Paired edits to a nanobody designed against a Cytophagales nitrite reductase

The target was a nitrite reductase from Cytophagales, possibly one domain of the enzyme. The binder was a nanobody (VHH), and both chains were numbered sequentially rather than by an antibody scheme.

Target sequence: MSKKYTLGANREGAINLLPDGIIKLVQVGSTKVCLVRMAEAVYAFQHLCPHQAASLYEGKVNGMGQVICPLHHYRFDMKTGDVMSGTCPDLKTFPAKLTEEGIVIYI

Starting nanobody: QVQLQESGGGLVQAGGSLRLSCKASGILSRIDLMTWYRQAPGKERELVALIKSDGYIRTVDSVKGRFTISRDNVQNTVYLEMNNLKPEDTAVYYCNAGPYWSDVEYWGQGTQVTVSS

A model of the two together, with the target as the first chain:
Amino acid sequence: MSKKYTLGANREGAINLLPDGIIKLVQVGSTKVCLVRMAEAVYAFQHLCPHQAASLYEGKVNGMGQVICPLHHYRFDMKTGDVMSGTCPDLKTFPAKLTEEGIVIYI
Amino acid sequence: QVQLQESGGGLVQAGGSLRLSCKASGILSRIDLMTWYRQAPGKERELVALIKSDGYIRTVDSVKGRFTISRDNVQNTVYLEMNNLKPEDTAVYYCNAGPYWSDVEYWGQGTQVTVSS
């Protein structure tokens, strides 16, 4: 059963916490989660790349909404987790959204 | 439309030091992640060190304690201080950057580092 977590106190605080397009690594409960905001959308995904466990916090985000692993440049859709280049398991994602109470994440 | 220019390479004897620079110019965009890679003859390009705009740093184990990465956010310049150089550090060193909204990775032309025994 997933739990609800809220970050940033309110909408303005959440936006300040997540500058547009920058990968942040946060502890959400017992899980390390990468967070990315692109305009009003928020994406939450696993910390370690499914291929060989490189840190996605050290990765990049492109304009297509994909996170790029720093080790072998595998690309994953941040919304769906689908692997877009390379052969490895899909990226685990978590429901997340920007609300008036902050960033809401279900893990 | 980021232009990257590496400098500071050269020939040095083992145990010596070099300081590489990578200046990003051409676009007034925010650059979060800047990375140094290297490629030795006949080998694949490998990560050396990275630095994020918030100060997060990582260096790979093979150069840990010998190489130090730093950045000047005002000038969008990243430095790689290389100390106690070894012949196995011989490679072309490349700087890499990419703002989040870019679909194209930006690479410099590379700067040669040669460490003689």
């Amino acid at each position: 059963m997933s739990k609800k977590y809220t970050l940033g106190a309110n909408r303005e605080g959440a936006i300040n916490l997540l500058p547009d397009g920058i990968i942040k690594l946060v502890q959400v409960g017992s899980t390390k989660v990468c967070l990315v905001r692109m305009a009003e959308a928020v994406y939450a995904f696993q910390h370690l790349c499914p291929h060989q466990a490189a840190s996605l916090y050290e990765g990049k985000v492109n304009g297509m909404g994909q996170v790029i692993c720093p080790l072998h440049h595998y690309r994953f859709d941040m919304k769906t987790g689908d692997v877009m280049s390379g052969t490895c398991p899909d990226l685990k994602t978590f429901p997340a959204k920007l609300t008036e109470e902050g960033i809401v994440i279900y893990i | 439309q980021v232009q990257l220019q590496e400098s500071g390479g050269g020939l040095v004897q083992a145990g010596g030091s070099l300081r590489l620079s990578c200046k990003a110019s051409g676009i007034l965009s925010r650059i979060d992640l800047m990375t140094w890679y290297r490629q030795a003859p006949g080998k694949e390009r490998e990560l050396v060190a990275l630095i994020k705009s918030d100060g997060y740093i990582r260096t790979v184990d093979s150069v840990k304690g010998r190489f130090t990465i730093s950045r000047d956010n005002v000038q969008n310049t990243v430095y790689l201080e290389m100390n106690n150089l070894k012949p196995e550090d011989t490679a072309v060193y490349y700087c890499n950057a990419g703002p989040y909204w870019s679909d194209v990775e930006y690479w410099g032309q590379g700067t040669q580092v040669t460490v003689s025994s």

The target site comprised a loop from D20 to I23, helical Y57 and E58, the stretch from G59 through a short strand to M64, and M38, I68, P70 and H73. Nothing was assayed; all structures and effects on binding were computed. Each trial applied two script-chosen binder edits to the parent, the best design up to that point.

Trial 1 combined L33Q in CDR1 with Y56M in CDR2. L33 had rested against target K60, while Y56 lay against target Y57 and E58 and hydrogen-bonded to the latter. Predicted affinity was compromised. No reliable pose emerged, perhaps because methionine lacked tyrosine's ring and hydroxyl.

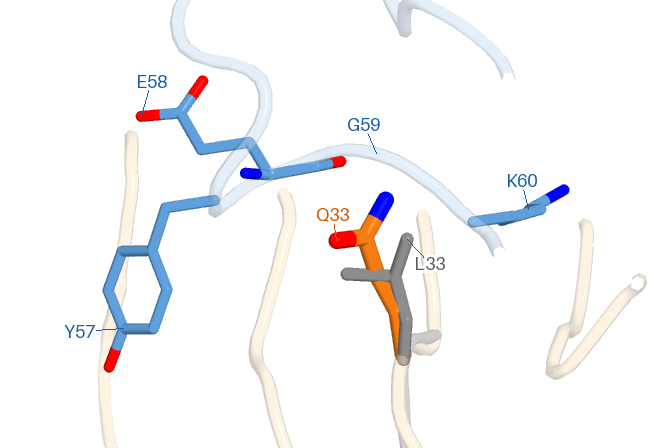
L33Q near target Y57 to K60, overlaid on the parent's pose, with the old side chain gray, the new one orange and target residues blue. These views use one predicted model apiece and draw its polar contacts as dashes; the text goes by what most predictions agree on, which may be fewer bonds.

Trial 2 made K52V in CDR2 and D103Y in CDR3. K52 had lain against target Y57 and hydrogen-bonded to its backbone; D103 only grazed target N62 and M64. The pair was a predicted loss for binding. The complex became uncertain, possibly because valine had neither lysine's reach nor its hydrogen-bonding amine.

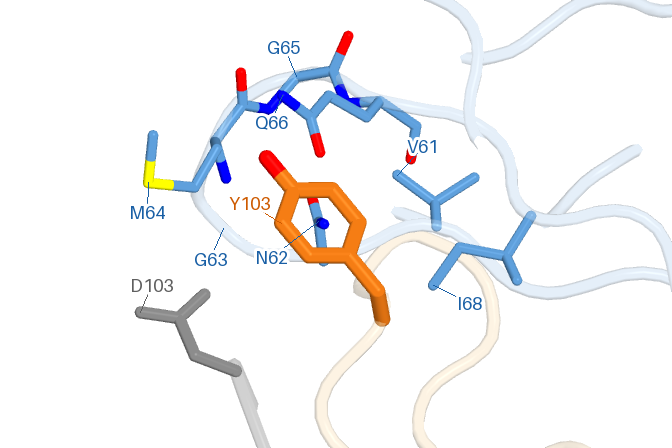
D103Y near target N62 and M64, overlaid on the parent's pose.

Trial 3 introduced L33W and Y56E, replacing the leucine on target K60 and the tyrosine on target Y57 and E58. The computed verdict was detrimental. The binder could not be placed with confidence; tryptophan may have been too bulky, and glutamate may have repelled target E58.

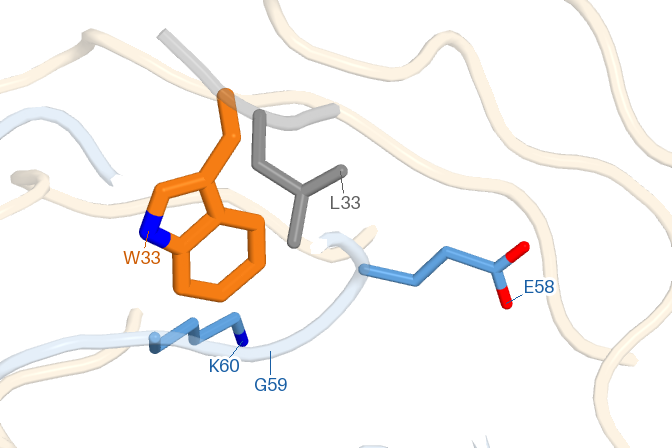
L33W near target E58, G59 and K60, overlaid on the parent's pose.

Trial 4 paired R30V in CDR1 with R58W in CDR2. R30 had brushed target I22, whereas binder R58 formed a salt bridge with target E58. The variant's predicted binding underperformed the parent's. Its pose was unresolved, plausibly because tryptophan could not supply the complementary charge.

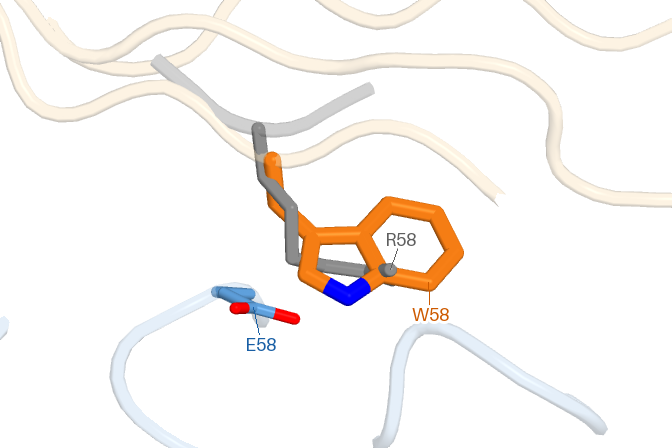
R58W with target E58.

Trial 5 changed neighboring CDR3 residues, D103P and V104A. D103 had grazed target N62 and M64, and V104 had no persistent contact. Modeling suggested that the pair greatly tightened binding, and it became the parent. Neither new residue held a steady contact, but binder framework Y37 now met target H73 and hydrogen-bonded to the P70 backbone. Binder L33 gained target G59, while Y100 left target D20 and G21. The benefit was probably indirect, perhaps from proline restricting the loop's shape.

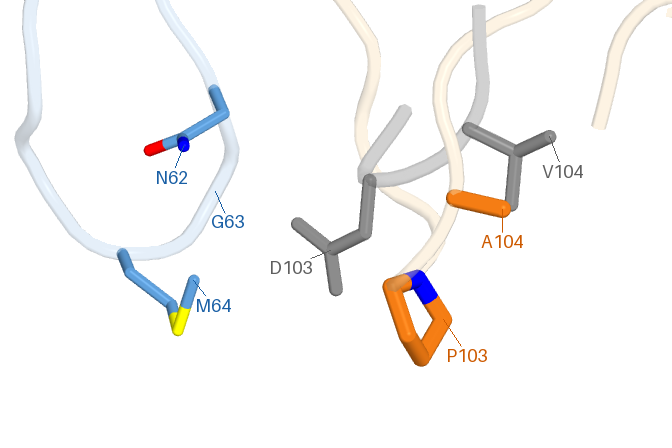
D103P and V104A with target N62, G63 and M64.

Trial 6 made D32M in CDR1 and Y56N. D32 had rested on target I22, and Y56 on target Y57 and E58. Predicted affinity was severely compromised, and no dependable pose remained. Asparagine could hydrogen-bond but was probably too short to replace tyrosine.

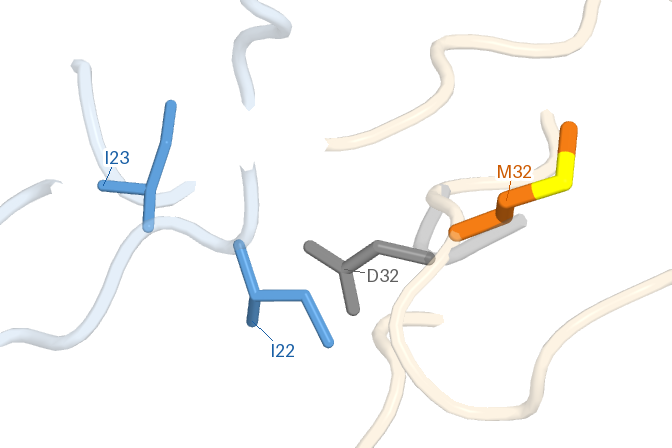
D32M near target I22 and I23, overlaid on the parent's pose.

Trial 7 combined D54E in CDR2 with Y100I in CDR3. D54 had hydrogen-bonded to target Y57. Y100 lay against target K60, N62 and I68, hydrogen-bonded to N62, and made backbone bonds with V61 and G63. The pair was a large predicted loss. E54 kept its bond, but I100 touched only target G21, and binder W101 took over the G63 backbone bond. Disturbed CDR3 pairing seemed the likelier cause.

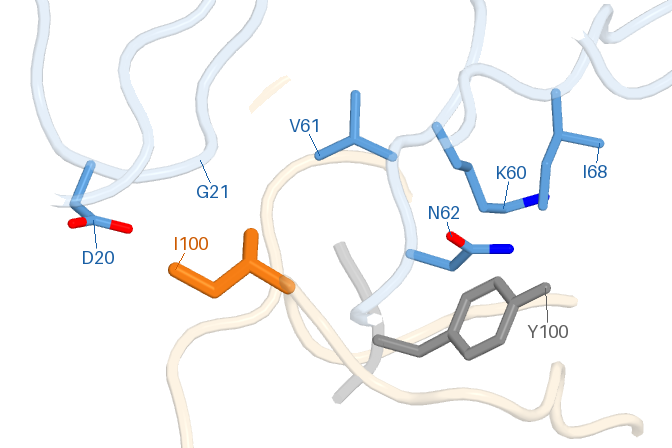
Y100I with target D20, G21, K60, V61, N62 and I68.

Trial 8 introduced R30K and, in CDR3, A97G. R30 had no lasting contact, and A97 only skimmed target K60. The computed verdict was strongly detrimental. Both positions stayed peripheral, while binder P99 lost target G21 and V61, and Y100 traded target K60 for D20. Glycine may have loosened the loop, but the contacts offered no clear explanation.

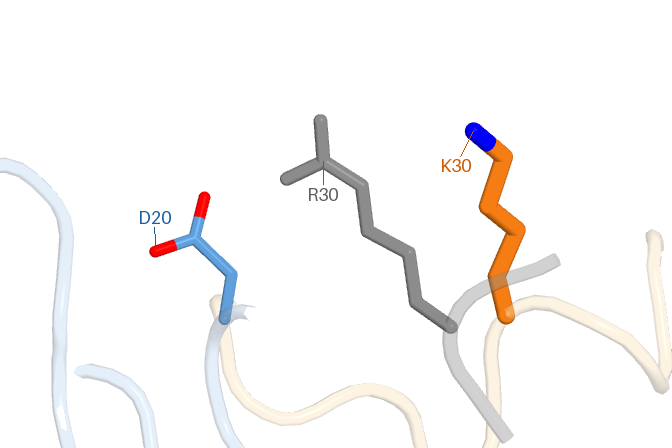
R30K with target D20.

Trial 9 made L33A and M34V in CDR1. L33 had rested on target G59, and M34 had no steady contact. The variant's predicted binding outperformed the parent's, and it was carried forward. A33 lightly touched target E58 to K60. Binder D32 gained a hydrogen bond to the target I23 backbone, Y37 gained one to target H73, and L47 reached target P70. A smaller residue 33 may have allowed closer seating. P99 and Y100 shed the same contacts as in trial 8, so those losses alone were unlikely to explain that result.

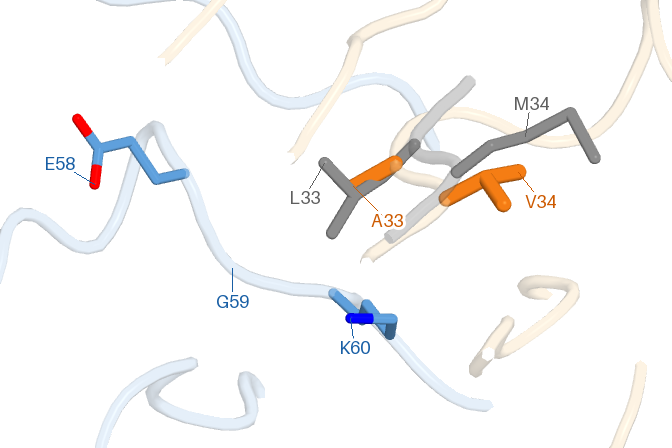
L33A and M34V with target E58, G59 and K60.

Trial 10 paired I57T in CDR2 with G98L in CDR3. Binder I57 had no regular contact, and G98 grazed target K60 and V61. The modeled complex indicated tighter binding, and this became the parent. T57 remained uninvolved, whereas L98 nestled against target K60, V61, N62 and I68. Binder Y100 gained target M38 but lost V61, and the P103 backbone bonded to target N62. Leucine probably covered nonpolar surface that glycine had left bare.

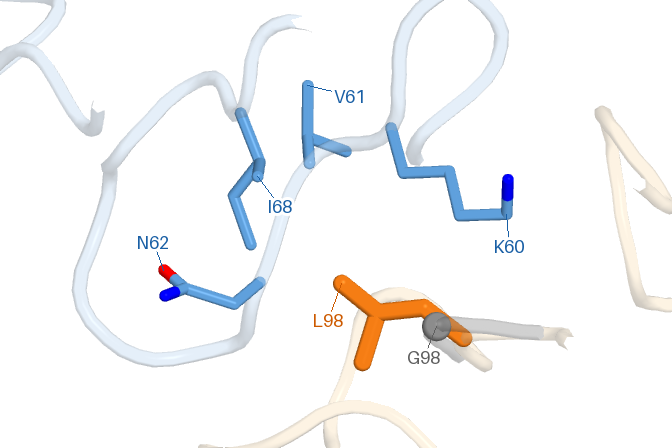
G98L with target K60, V61, N62 and I68.

Trial 11 made Y56S and R58Y, altering both the hydrogen bond and the salt bridge to target E58. Predicted affinity fell sharply, and the pose was indeterminate. The new tyrosine presumably replaced neither the displaced ring nor the positive charge.

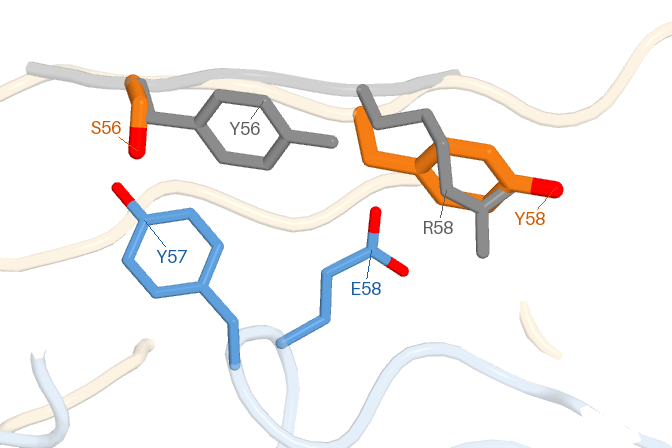
Y56S and R58Y near target Y57 and E58, overlaid on the parent's pose.

Trial 12 introduced A33K and L98K. Both original residues lay against target K60, with L98 also covering V61, N62 and I68. This was a large predicted loss, with no trustworthy pose. Two lysines beside target K60 probably brought charge repulsion to a snug contact.

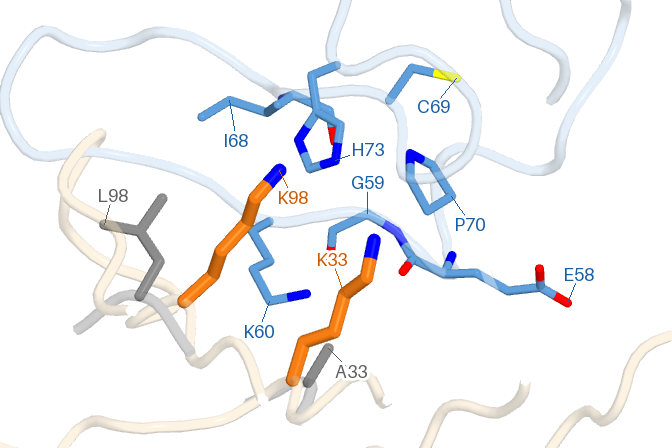
A33K and L98K near target K60, I68 and H73, overlaid on the parent's pose.

Trial 13 combined A97Y and P103L. A97 had skimmed target K60, while P103 rested on target M64 and bonded through its backbone to N62. The computed verdict was detrimental. Y97 added no real contact, and L103 touched target G63 and M64 without the N62 bond. Losing proline's constraint may have outweighed the extra packing.

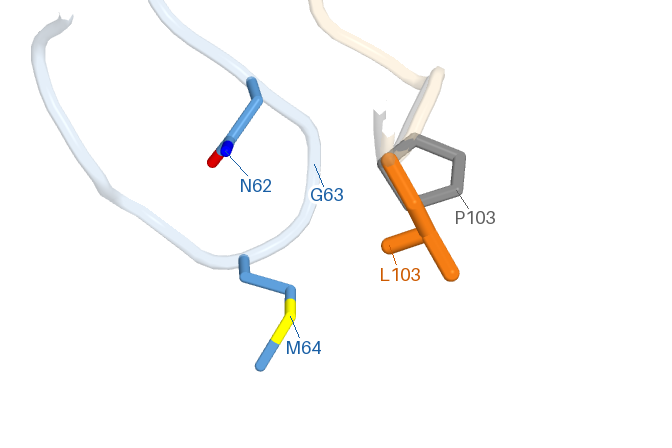
P103L with target N62, G63 and M64.

Trial 14 made D54Y and Y56R. Both original residues had engaged target Y57, and Y56 also bonded to target E58. Predicted binding fell far below the parent's, and no convincing pose was found. Arginine's charge suited E58 in principle, but presumably could not offset the lost ring and aspartate.

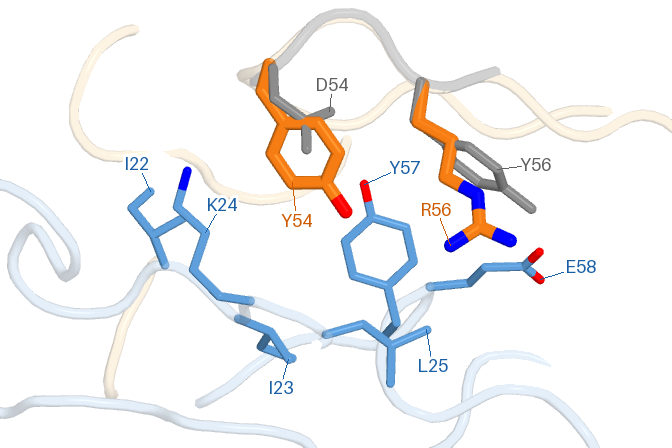
D54Y and Y56R near target I22 to L25, Y57 and E58, overlaid on the parent's pose.

Trial 15 paired D32G with S102A in CDR3. D32 had touched target I22 and bonded to the I23 backbone; S102 paired backbone to backbone with target G63. Modeling suggested looser binding. A102 kept its bond, but G32 barely reached I22 and lost I23. That loss was the likelier cause, despite a new salt bridge between binder D54 and target K24.

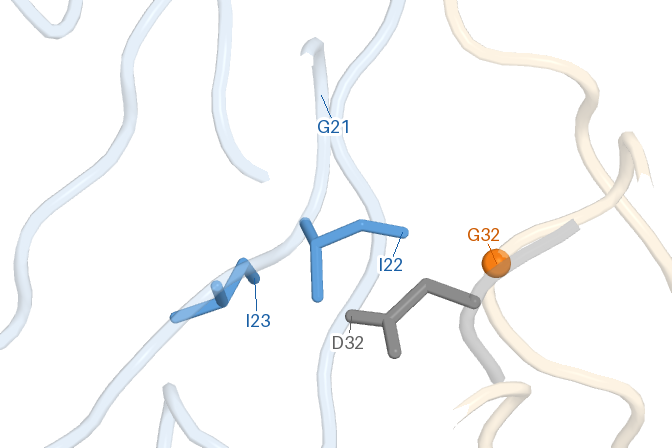
D32G with target G21, I22 and I23.

Trial 16 introduced Y56M and A97D, at the tyrosine on target Y57 and E58 and the alanine near target K60. Predicted affinity was heavily compromised. The pose was again uncertain, as in trial 1, which cast suspicion on the shared Y56M without excluding harm from the aspartate.

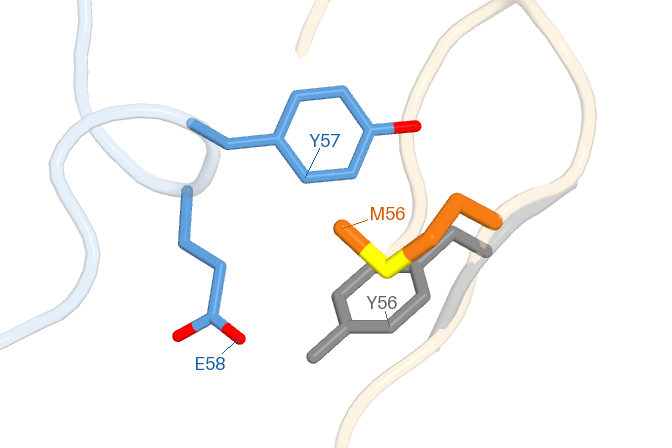
Y56M with target Y57 and E58.

Trial 17 made L50N in CDR2 and E105I in CDR3. L50 had lain against target E58, while E105 touched target I68 and hydrogen-bonded to H73. The pair was a large predicted loss. N50 kept its contact and added a bond to the E58 backbone, but I105 merely rested on H73. Binder N96 lost its bond to target K60, and L98 lost target V61. Removing glutamate may have unsettled this polar network.

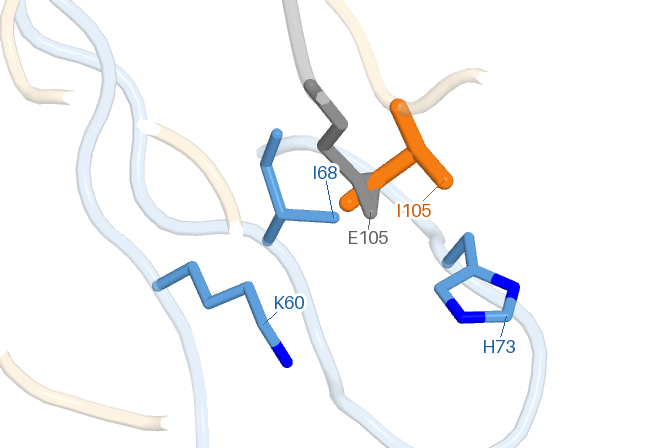
E105I with target K60, I68 and H73.

Trial 18 combined D32I and L50G, at the aspartate on target I22 and I23 and the leucine on target E58. The computed verdict was strongly detrimental, and placement was unreliable. Isoleucine's side chain could not hydrogen-bond, and glycine probably left a gap.

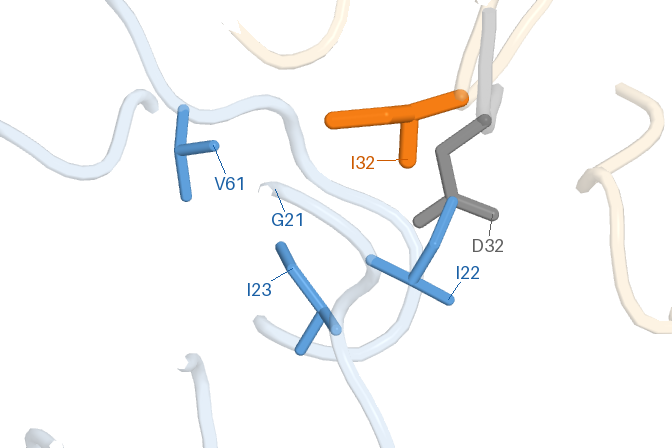
D32I near target G21, I22, I23 and V61, overlaid on the parent's pose.

Trial 19 made Y56D and Y100F. Y56 had engaged target Y57 and E58; Y100 lay against target D20, G21 and M38 and paired with the G63 backbone. Predicted binding fell far short of the parent's, without a settled pose. Aspartate beside target E58 seemed more disruptive than removing one hydroxyl from Y100, though the effects were not separated.

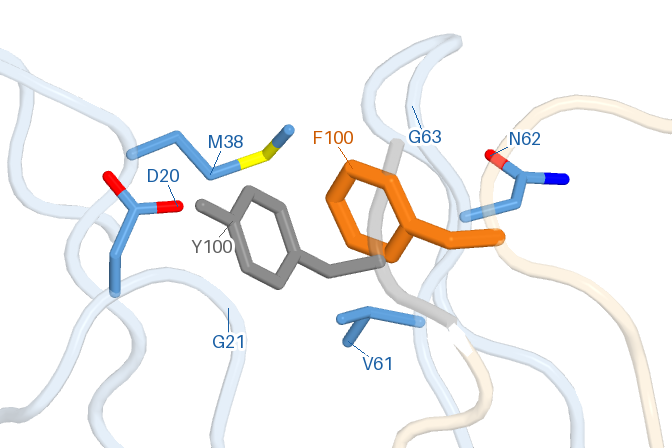
Y100F with target D20, G21, M38 and V61 to G63.

The best design came from trial 10 and carried L33A, M34V, I57T, G98L, D103P and V104A. It was predicted to bind far better than the starting nanobody, with a confidently modeled interface.

Final nanobody: QVQLQESGGGLVQAGGSLRLSCKASGILSRIDAVTWYRQAPGKERELVALIKSDGYTRTVDSVKGRFTISRDNVQNTVYLEMNNLKPEDTAVYYCNALPYWSPAEYWGQGTQVTVSS

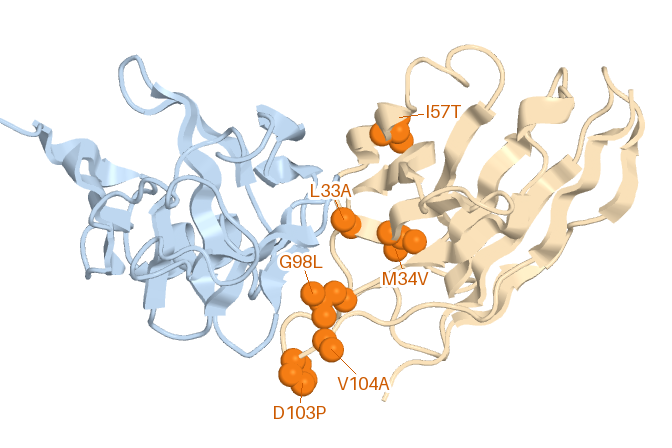
The final complex, with the target pale blue, the binder pale orange and side chains differing from the start as orange spheres.

Because edits came in pairs, preferences at single positions remained inferences. Around target Y57 and E58, the predictions favored the original CDR2 side chains: aliphatic L50, hydrogen-bonding K52 and D54, positively charged R58 and especially aromatic Y56, whose replacement always accompanied an uncertain pose. Near target K60, they favored a small residue at binder position 33 and leucine at 98, with T35 and N96 providing hydrogen bonds. Binder Y100, S102 and a rigid P103 held CDR3 along target N62 to M64, largely through backbone bonds. Binder D32 supplied a polar contact to the target I23 backbone, while E105 and framework Y37 and W107 surrounded target H73. The predictions disfavored lysines beside target K60, acids in place of binder Y56, bulk at position 33, changes to A97, and nonpolar replacements for D32 or E105.